Designing a minibinder against a Burkholderia transporter

The target is a transporter from an unclassified Burkholderia, possibly just one domain of it.

Target sequence: MLSCAWIATPRYASAEEGTRAKLASQASAVGGQIRDATLACRVRAALVAERGLASGDIDVQVRDRVVELTGNVPDERQRASAIRVAHDVSGVSGVRDKLQIRRK

Starting binder sequence: SPKLLKRILRFLEKVNKKIEKMPKDSKKKRKIIKLLDKLGDLAEKVEENGMSEEIEEEMEDIIKKMQKLID

Every structure and binding outcome here is computed, and none comes from measurement.

Round 1. The binder's E20, in helix 1, forms a salt bridge with the target's R44. Does E20S weaken binding? Prediction: no, it strengthens it. Serine still touches R44, while the binder's N16 gains a hydrogen bond to that arginine and its K24 gains one to the target's V48 backbone. These new bonds may outweigh the lost charge pair. This design becomes the reference, the best so far, on which further changes are made.

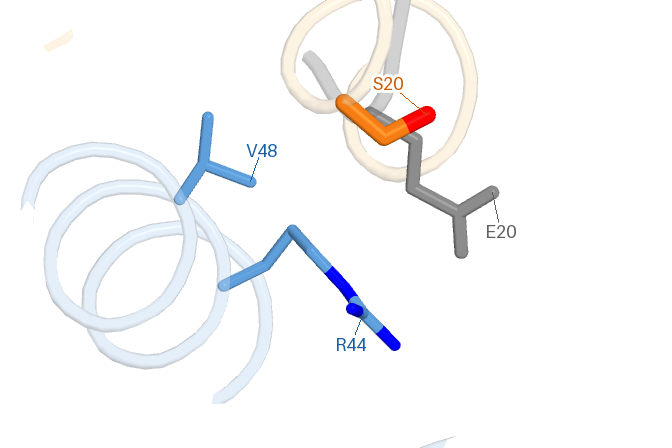
E20S beside the target's R44 and V48, with the old side chain gray, the new one orange and target residues blue. Dashes in these pictures mark polar contacts in a single prediction; the text follows the consensus of the predictions, so the two can differ.

Round 2. In the binder, E13 has no lasting target contact, N16 hydrogen-bonds to the target's R44, and L36 in helix 2 rests against target residues T38, C41 and R42. Is there any benefit from E13R, N16L and L36N? Prediction: yes, binding improves. Leucine 16 meets the target's A40 and R44, asparagine 36 bonds to its T38 backbone, and serine 20 takes over hydrogen bonding to R44. Arginine 13 finds no partner. Leucine plausibly suits alanine and arginine's hydrocarbon stem, but the credit cannot be divided. All three changes enter the reference.

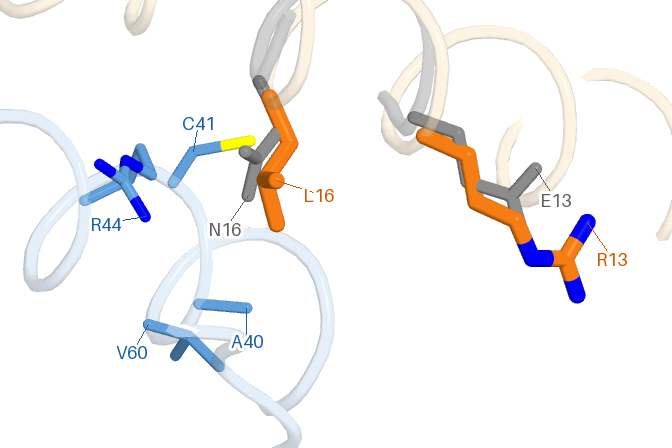
N16L and E13R, with the target's A40, C41, R44 and V60.

Round 3. The binder's S20 hydrogen-bonds to the target's R44. Is the S20Q variant a weaker or stronger partner? Prediction: apparently neither. Glutamine lies along R44 and bonds to the target's G56 backbone instead, probably an even exchange. The reference keeps serine.

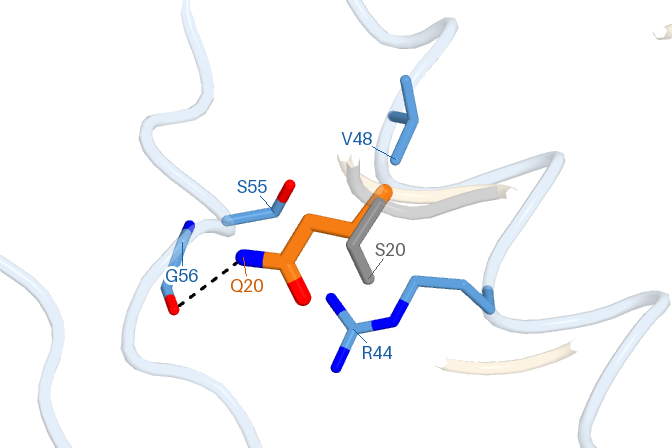
S20Q near the target's R44, V48, S55 and G56.

Round 4. The binder's L5 touches target residues V30, Q33 and I34; its loop residue K24 touches the target's A49, near the similarly charged R51; and its I33 meets the target's A45. Do L5F, K24Y and I33V leave binding intact? Prediction: no, they impair it. Phenylalanine loses Q33, tyrosine keeps A49, and valine hardly reaches A45. The binder's L12 also slips off the target's C41. A looser hydrophobic fit may be responsible, and the reference stands.

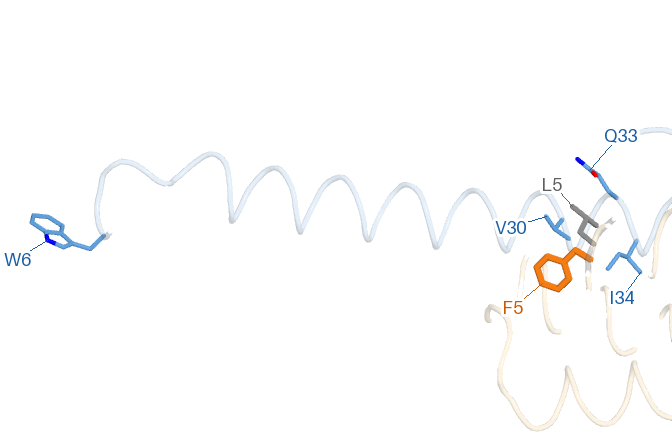
L5F among the target's W6, V30, Q33 and I34.

Round 5. The binder's S20 and K24 still meet the target's R44 and A49, while its K29, in helix 2, only grazes the target's V48. Is S20Q with K24P and K29F an improvement or a regression? Prediction: an improvement in binding. Glutamine bonds to R44, proline covers V48 and A49, and phenylalanine covers A45 and V48. Since S20Q alone made no difference, the likely gain comes from replacing lysines with nonpolar rings over this hydrophobic patch, which also removes a positive charge near the target's R51. All three changes join the reference.

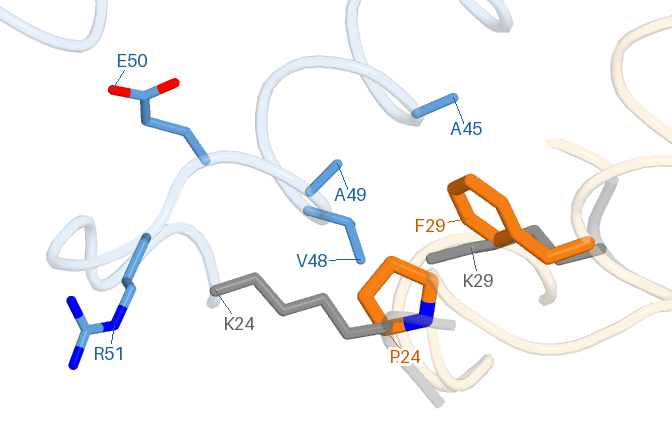
K24P and K29F with the target's A45, V48, A49, E50 and R51.

Round 6. The binder's P2 has no regular partner, its L16 touches target residues A40, C41 and R44, and its V46 sits against the target's G31. Can P2S, L16Y and V46N be regarded as beneficial? Prediction: no, they are inconsequential for binding. Tyrosine keeps leucine's contacts and adds hydrogen bonds to the target's D59 and V60 backbone, but asparagine only skims G31, and serine touches nothing steadily. Gains and losses may cancel, and the reference stays.

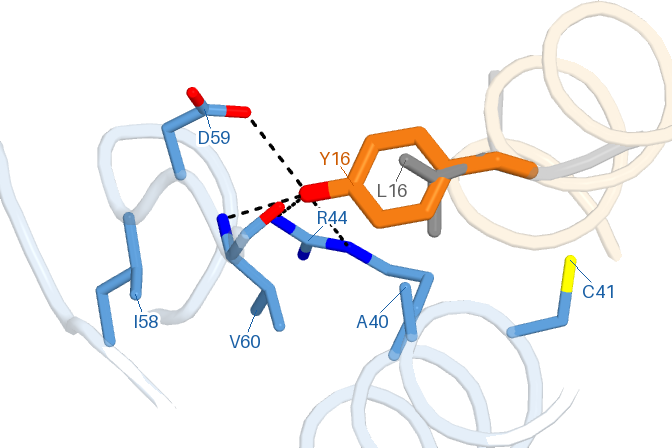
L16Y with the target's A40, C41, R44, I58, D59 and V60.

Round 7. The binder's M59, in helix 3, leans on the target's I34. Does M59Q weaken binding? Prediction: no, binding looks unaffected. Glutamine scarcely reaches I34, which suggests that this contact is dispensable. The reference retains methionine.

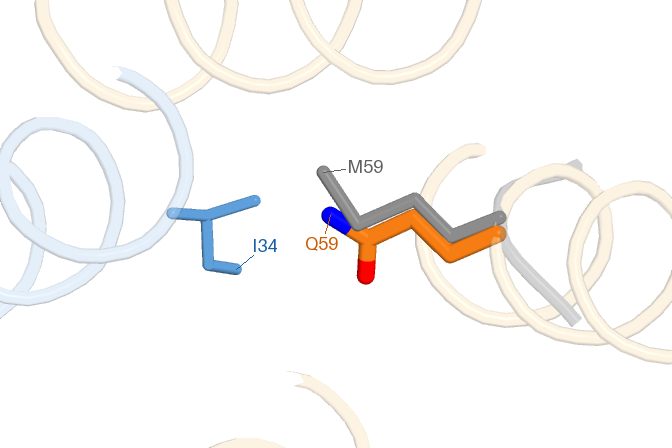
M59Q and the target's I34.

Round 8. The binder's L16 and Q20 both meet the target's R44, and its D37 forms a salt bridge with the target's R42. Does binding gain anything from L16V, Q20E and D37M? Prediction: no benefit, no harm. Valine loses the target's A40 and methionine gives up the R42 bridge, while glutamate pairs with R44. The binder's V15 and I19 leave the target's C41 as its N36 moves in. One salt bridge may compensate for another; the reference is unchanged.

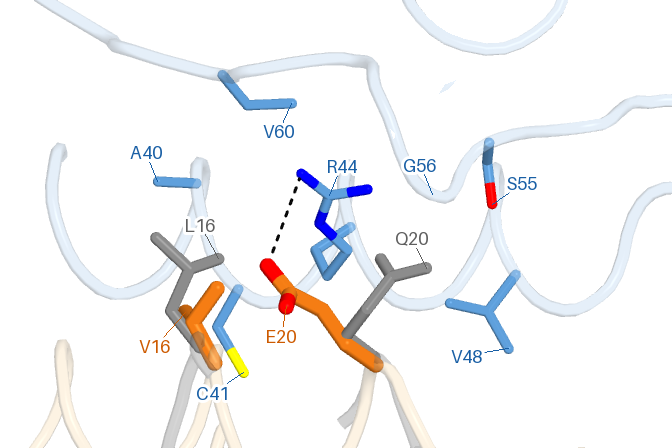
L16V and Q20E near the target's A40, C41, R44 and V48.

Round 9. The binder's L5 lies against target residues V30, Q33 and I34, its L16 against A40, C41 and R44, and its E47 against G31 and G32, with a salt bridge to R35. Do L5A, L16N and E47N make a weaker or stronger partner? Prediction: neither, it appears. Alanine loses most of its contact, but the binder's L9 reaches I34. Asparagine 16 bonds to R44 and the A40 backbone, and asparagine 47 to the G32 backbone. These replacements perhaps cover the losses. The reference holds.

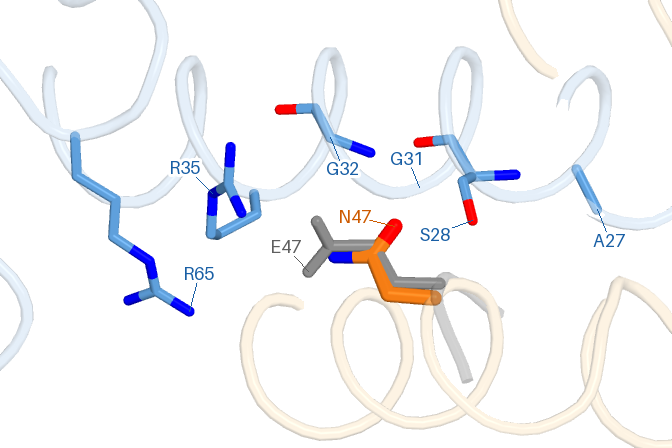
E47N near the target's G31, G32, R35 and R65.

Round 10. The binder's E47, in helix 2, pairs with the target's R35 beside G31 and G32. Does E47S alone leave binding intact? Prediction: yes, essentially untouched. Serine bonds to the G32 backbone, which glycine leaves accessible. The salt bridge seems optional, though the reference keeps it.

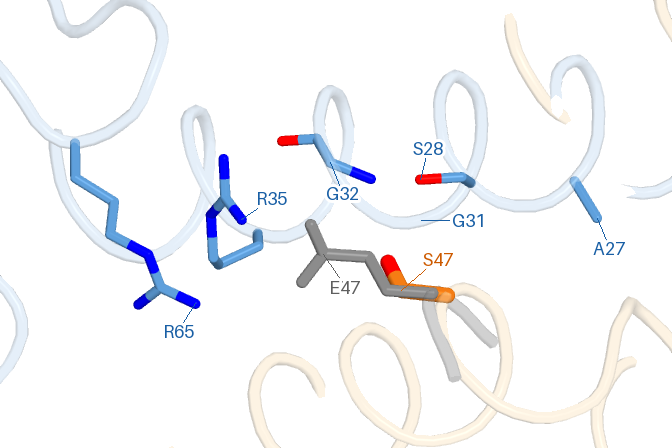
E47S with the target's G31, G32, R35 and R65.

Round 11. The binder's L16 covers target residues A40, C41 and R44, its D37 pairs with R42, and its V46 meets G31. For binding, is L16W with D37W and V46Q an improvement or a regression? Prediction: a large regression. Tryptophan 16 loses A40, tryptophan 37 lies against the target's R42 and S90 with no salt bridge, and glutamine keeps G31. The binder's V15 and I19 leave C41. Round 8 tolerates similar losses, so contacts alone do not explain the drop; the bulky rings may hinder the helices from seating. The reference stands.

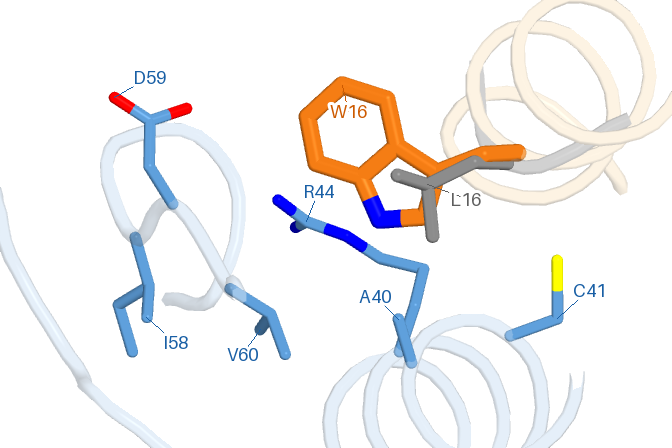
L16W near the target's A40, C41, R44 and V60.

Round 12. Besides L16 at the target's R44, consider the binder's L39, touching the target's T38, and M59, touching its I34. Are L16E, L39G and M59K beneficial? Prediction: no, binding is about the same. Glutamate forms a salt bridge with R44, glycine scarcely meets T38, and lysine leaves the interface. The new charge pair may offset the lost packing. None enters the reference.

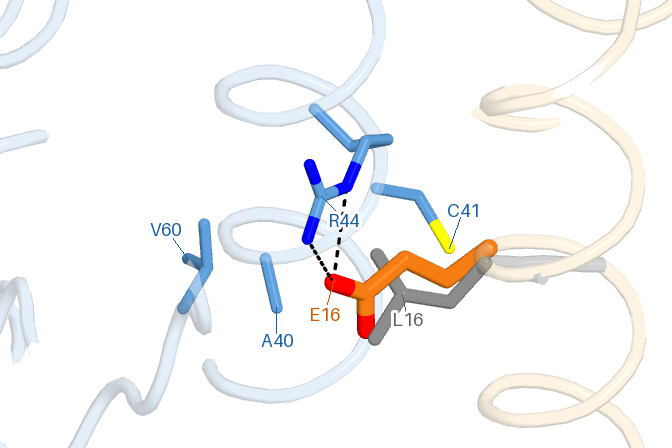
L16E with the target's A40, C41, R44 and V60.

Round 13. The binder's P2 is free of the target, its E47 pairs with the target's R35, and its M59 touches the target's I34. Do P2E, E47L and M59F weaken binding? Prediction: no, it looks unaffected. Glutamate stays unpaired, leucine trades the bridge for contact with the target's S28 while keeping G31, and phenylalanine keeps I34. These positions seem permissive, and the reference stays.

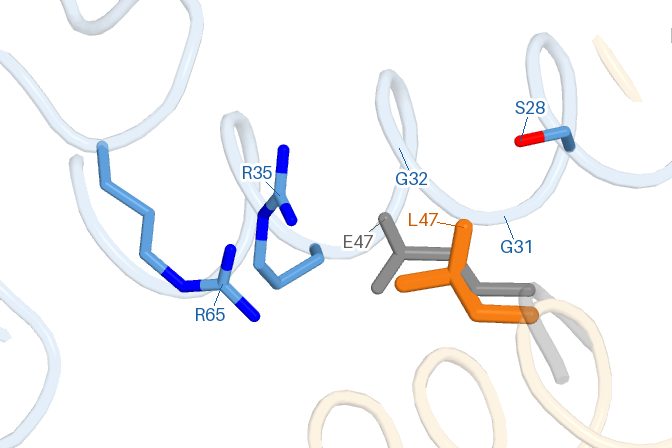
E47L near the target's S28, G31, G32 and R35.

Round 14. The binder's P2, at the start of helix 1, makes no persistent target contact. Is there any binding benefit from P2N? Prediction: no benefit and no harm. Asparagine finds no partner either, presumably because it lies outside the interface. The reference keeps proline.

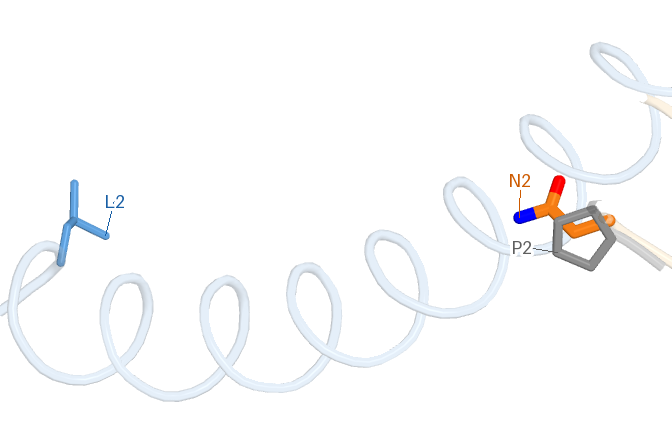
P2N and the target's L2.

Round 15. The binder's L12 touches target residues A37 and C41, its I19 spans C41, R44 and A45, and its loop residue G50 brushes A27. Do L12N, I19V and G50K give a weaker or stronger partner? Prediction: weaker, it appears. Asparagine bonds to the A37 backbone, lysine has no steady contact, and binder positions 12, 15 and 19 all lose C41. Rounds 8 and 12 tolerate I19 leaving C41, so a polar residue at 12 is a plausible cause, though it is not tested alone. The reference remains.

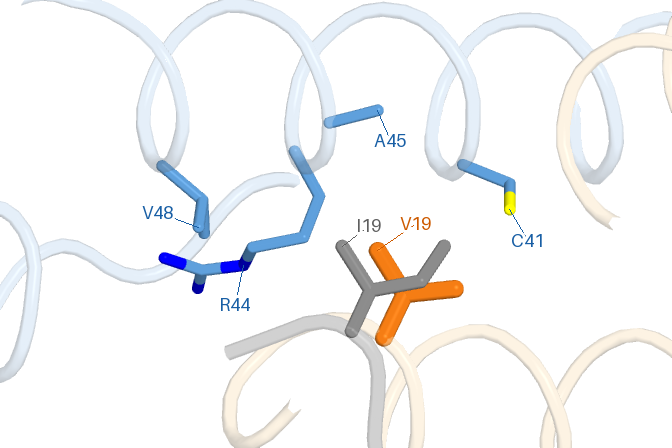
I19V with the target's C41, R44, A45 and V48.

Round 16. The binder's E44 lies against the target's R35 and forms a salt bridge with its R65. Does E44N leave binding intact? Prediction: yes, essentially so. Asparagine makes only glancing contact with either arginine. The bridge may be worth little because water competes for surface charges. The reference keeps glutamate.

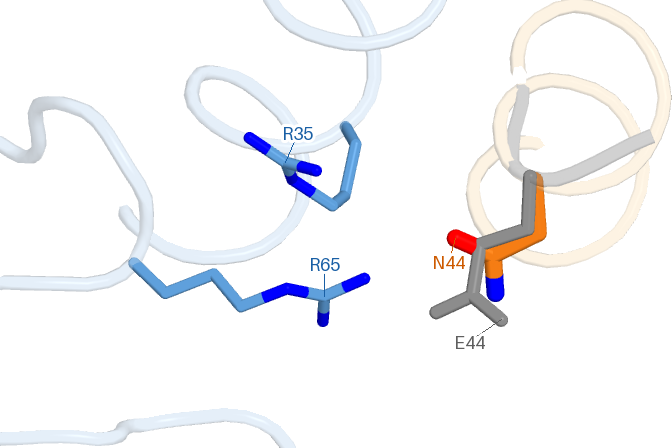
E44N beside the target's R35 and R65.

Round 17. The binder's K6, in helix 1, has no steady partner on the target. Is K6R an improvement or a regression? Prediction: neither; it binds on par with the reference, which is retained. Arginine preserves the charge and is equally unengaged, so the target probably sees little difference.

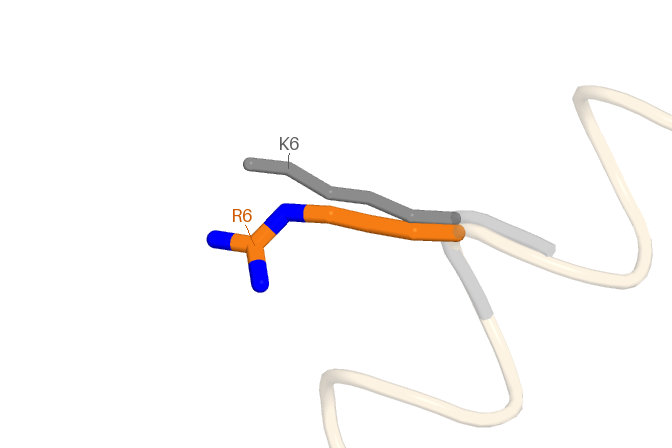
K6R, with no target residue near enough to be drawn.

Round 18. The binder's L9 touches the target's Q33, its G40 just brushes the target's T38, and its E44 pairs with the target's R65. Can L9H, G40D and E44S be regarded as beneficial? Prediction: no, they are highly detrimental to binding. Histidine bonds to the Q33 backbone, aspartate presses against T38 and bonds to it, and serine loses the bridge. That loss is harmless in round 16, so suspicion falls on crowding at 40 or a polar ring replacing leucine at 9. The reference is unchanged.

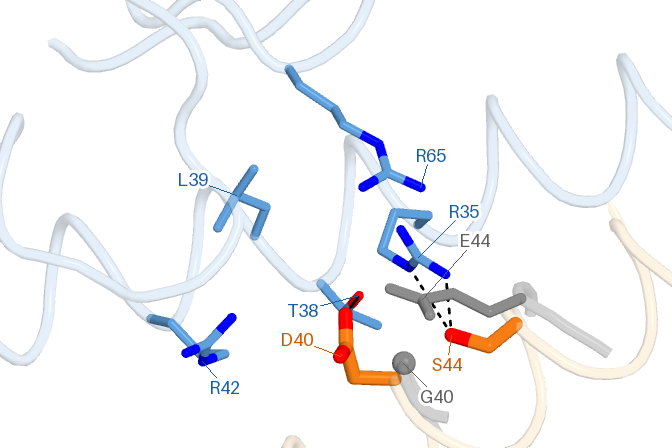
G40D and E44S near the target's R35, T38, R42 and R65.

Round 19. The binder's L5 meets target residues V30, Q33 and I34, its F29 covers A45 and V48, and its E47 pairs with R35. Do L5I, F29I and E47S weaken binding? Prediction: no, it seems unaffected. Isoleucine 5 keeps only V30, isoleucine 29 grazes its patch, and serine bonds to the target's G32 backbone. The binder's L9 reaches I34, perhaps compensating, and the full phenylalanine contact appears unnecessary here. The reference stands.

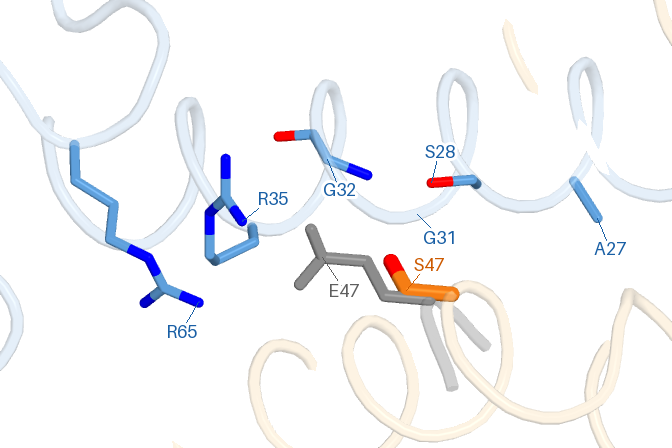
E47S near the target's G31, G32, R35 and R65.

The best design overall is the reference from round 5, predicted to bind far better than the start. It carries E13R, N16L, E20Q, K24P, K29F and L36N, and its modelled interface is confident.

Final binder sequence: SPKLLKRILRFLRKVLKKIQKMPPDSKKFRKIIKLNDKLGDLAEKVEENGMSEEIEEEMEDIIKKMQKLID

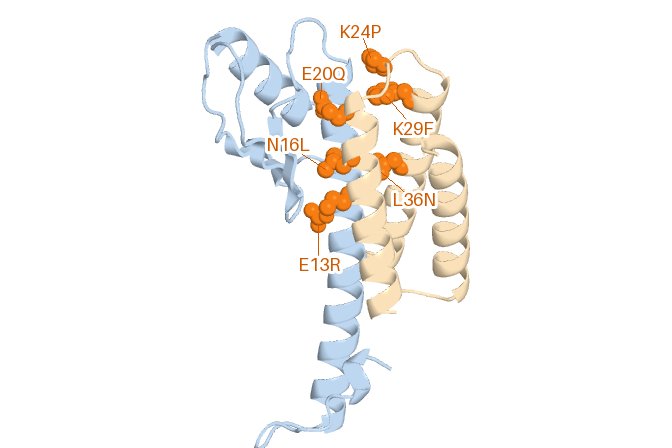
The final complex, with the target pale blue, the binder pale orange and side chains that differ from the start as orange spheres.

What does this target want from a binder? The predictions favor nonpolar coverage of the target helix running from V30 to A49. Binder residues L5, I8 and L9 cover the target's V30, Q33 and I34, with some latitude at position 5. Binder residues L12, V15, L16 and I19 gather around the target's C41, and P24, F29 and I33 cover its A45, V48 and A49, where nonpolar side chains appear preferable to the lysines at 24 and 29.

The favored polar contacts are serine or glutamine at binder position 20, facing the target's R44, and asparagine at 36, bonding to its T38 backbone, although that asparagine is never tested alone. Binder position 16 accepts several side chains, 2, 47 and 59 are permissive, and the salt bridges from 44 and 47 look individually expendable.

The predictions argue against tryptophans at binder positions 16 and 37 together, polar replacements for L9 or L12, aspartate in place of G40, and shortening I19 or I33. Each warning comes from a combination of changes, so it marks a suspect rather than an established cause.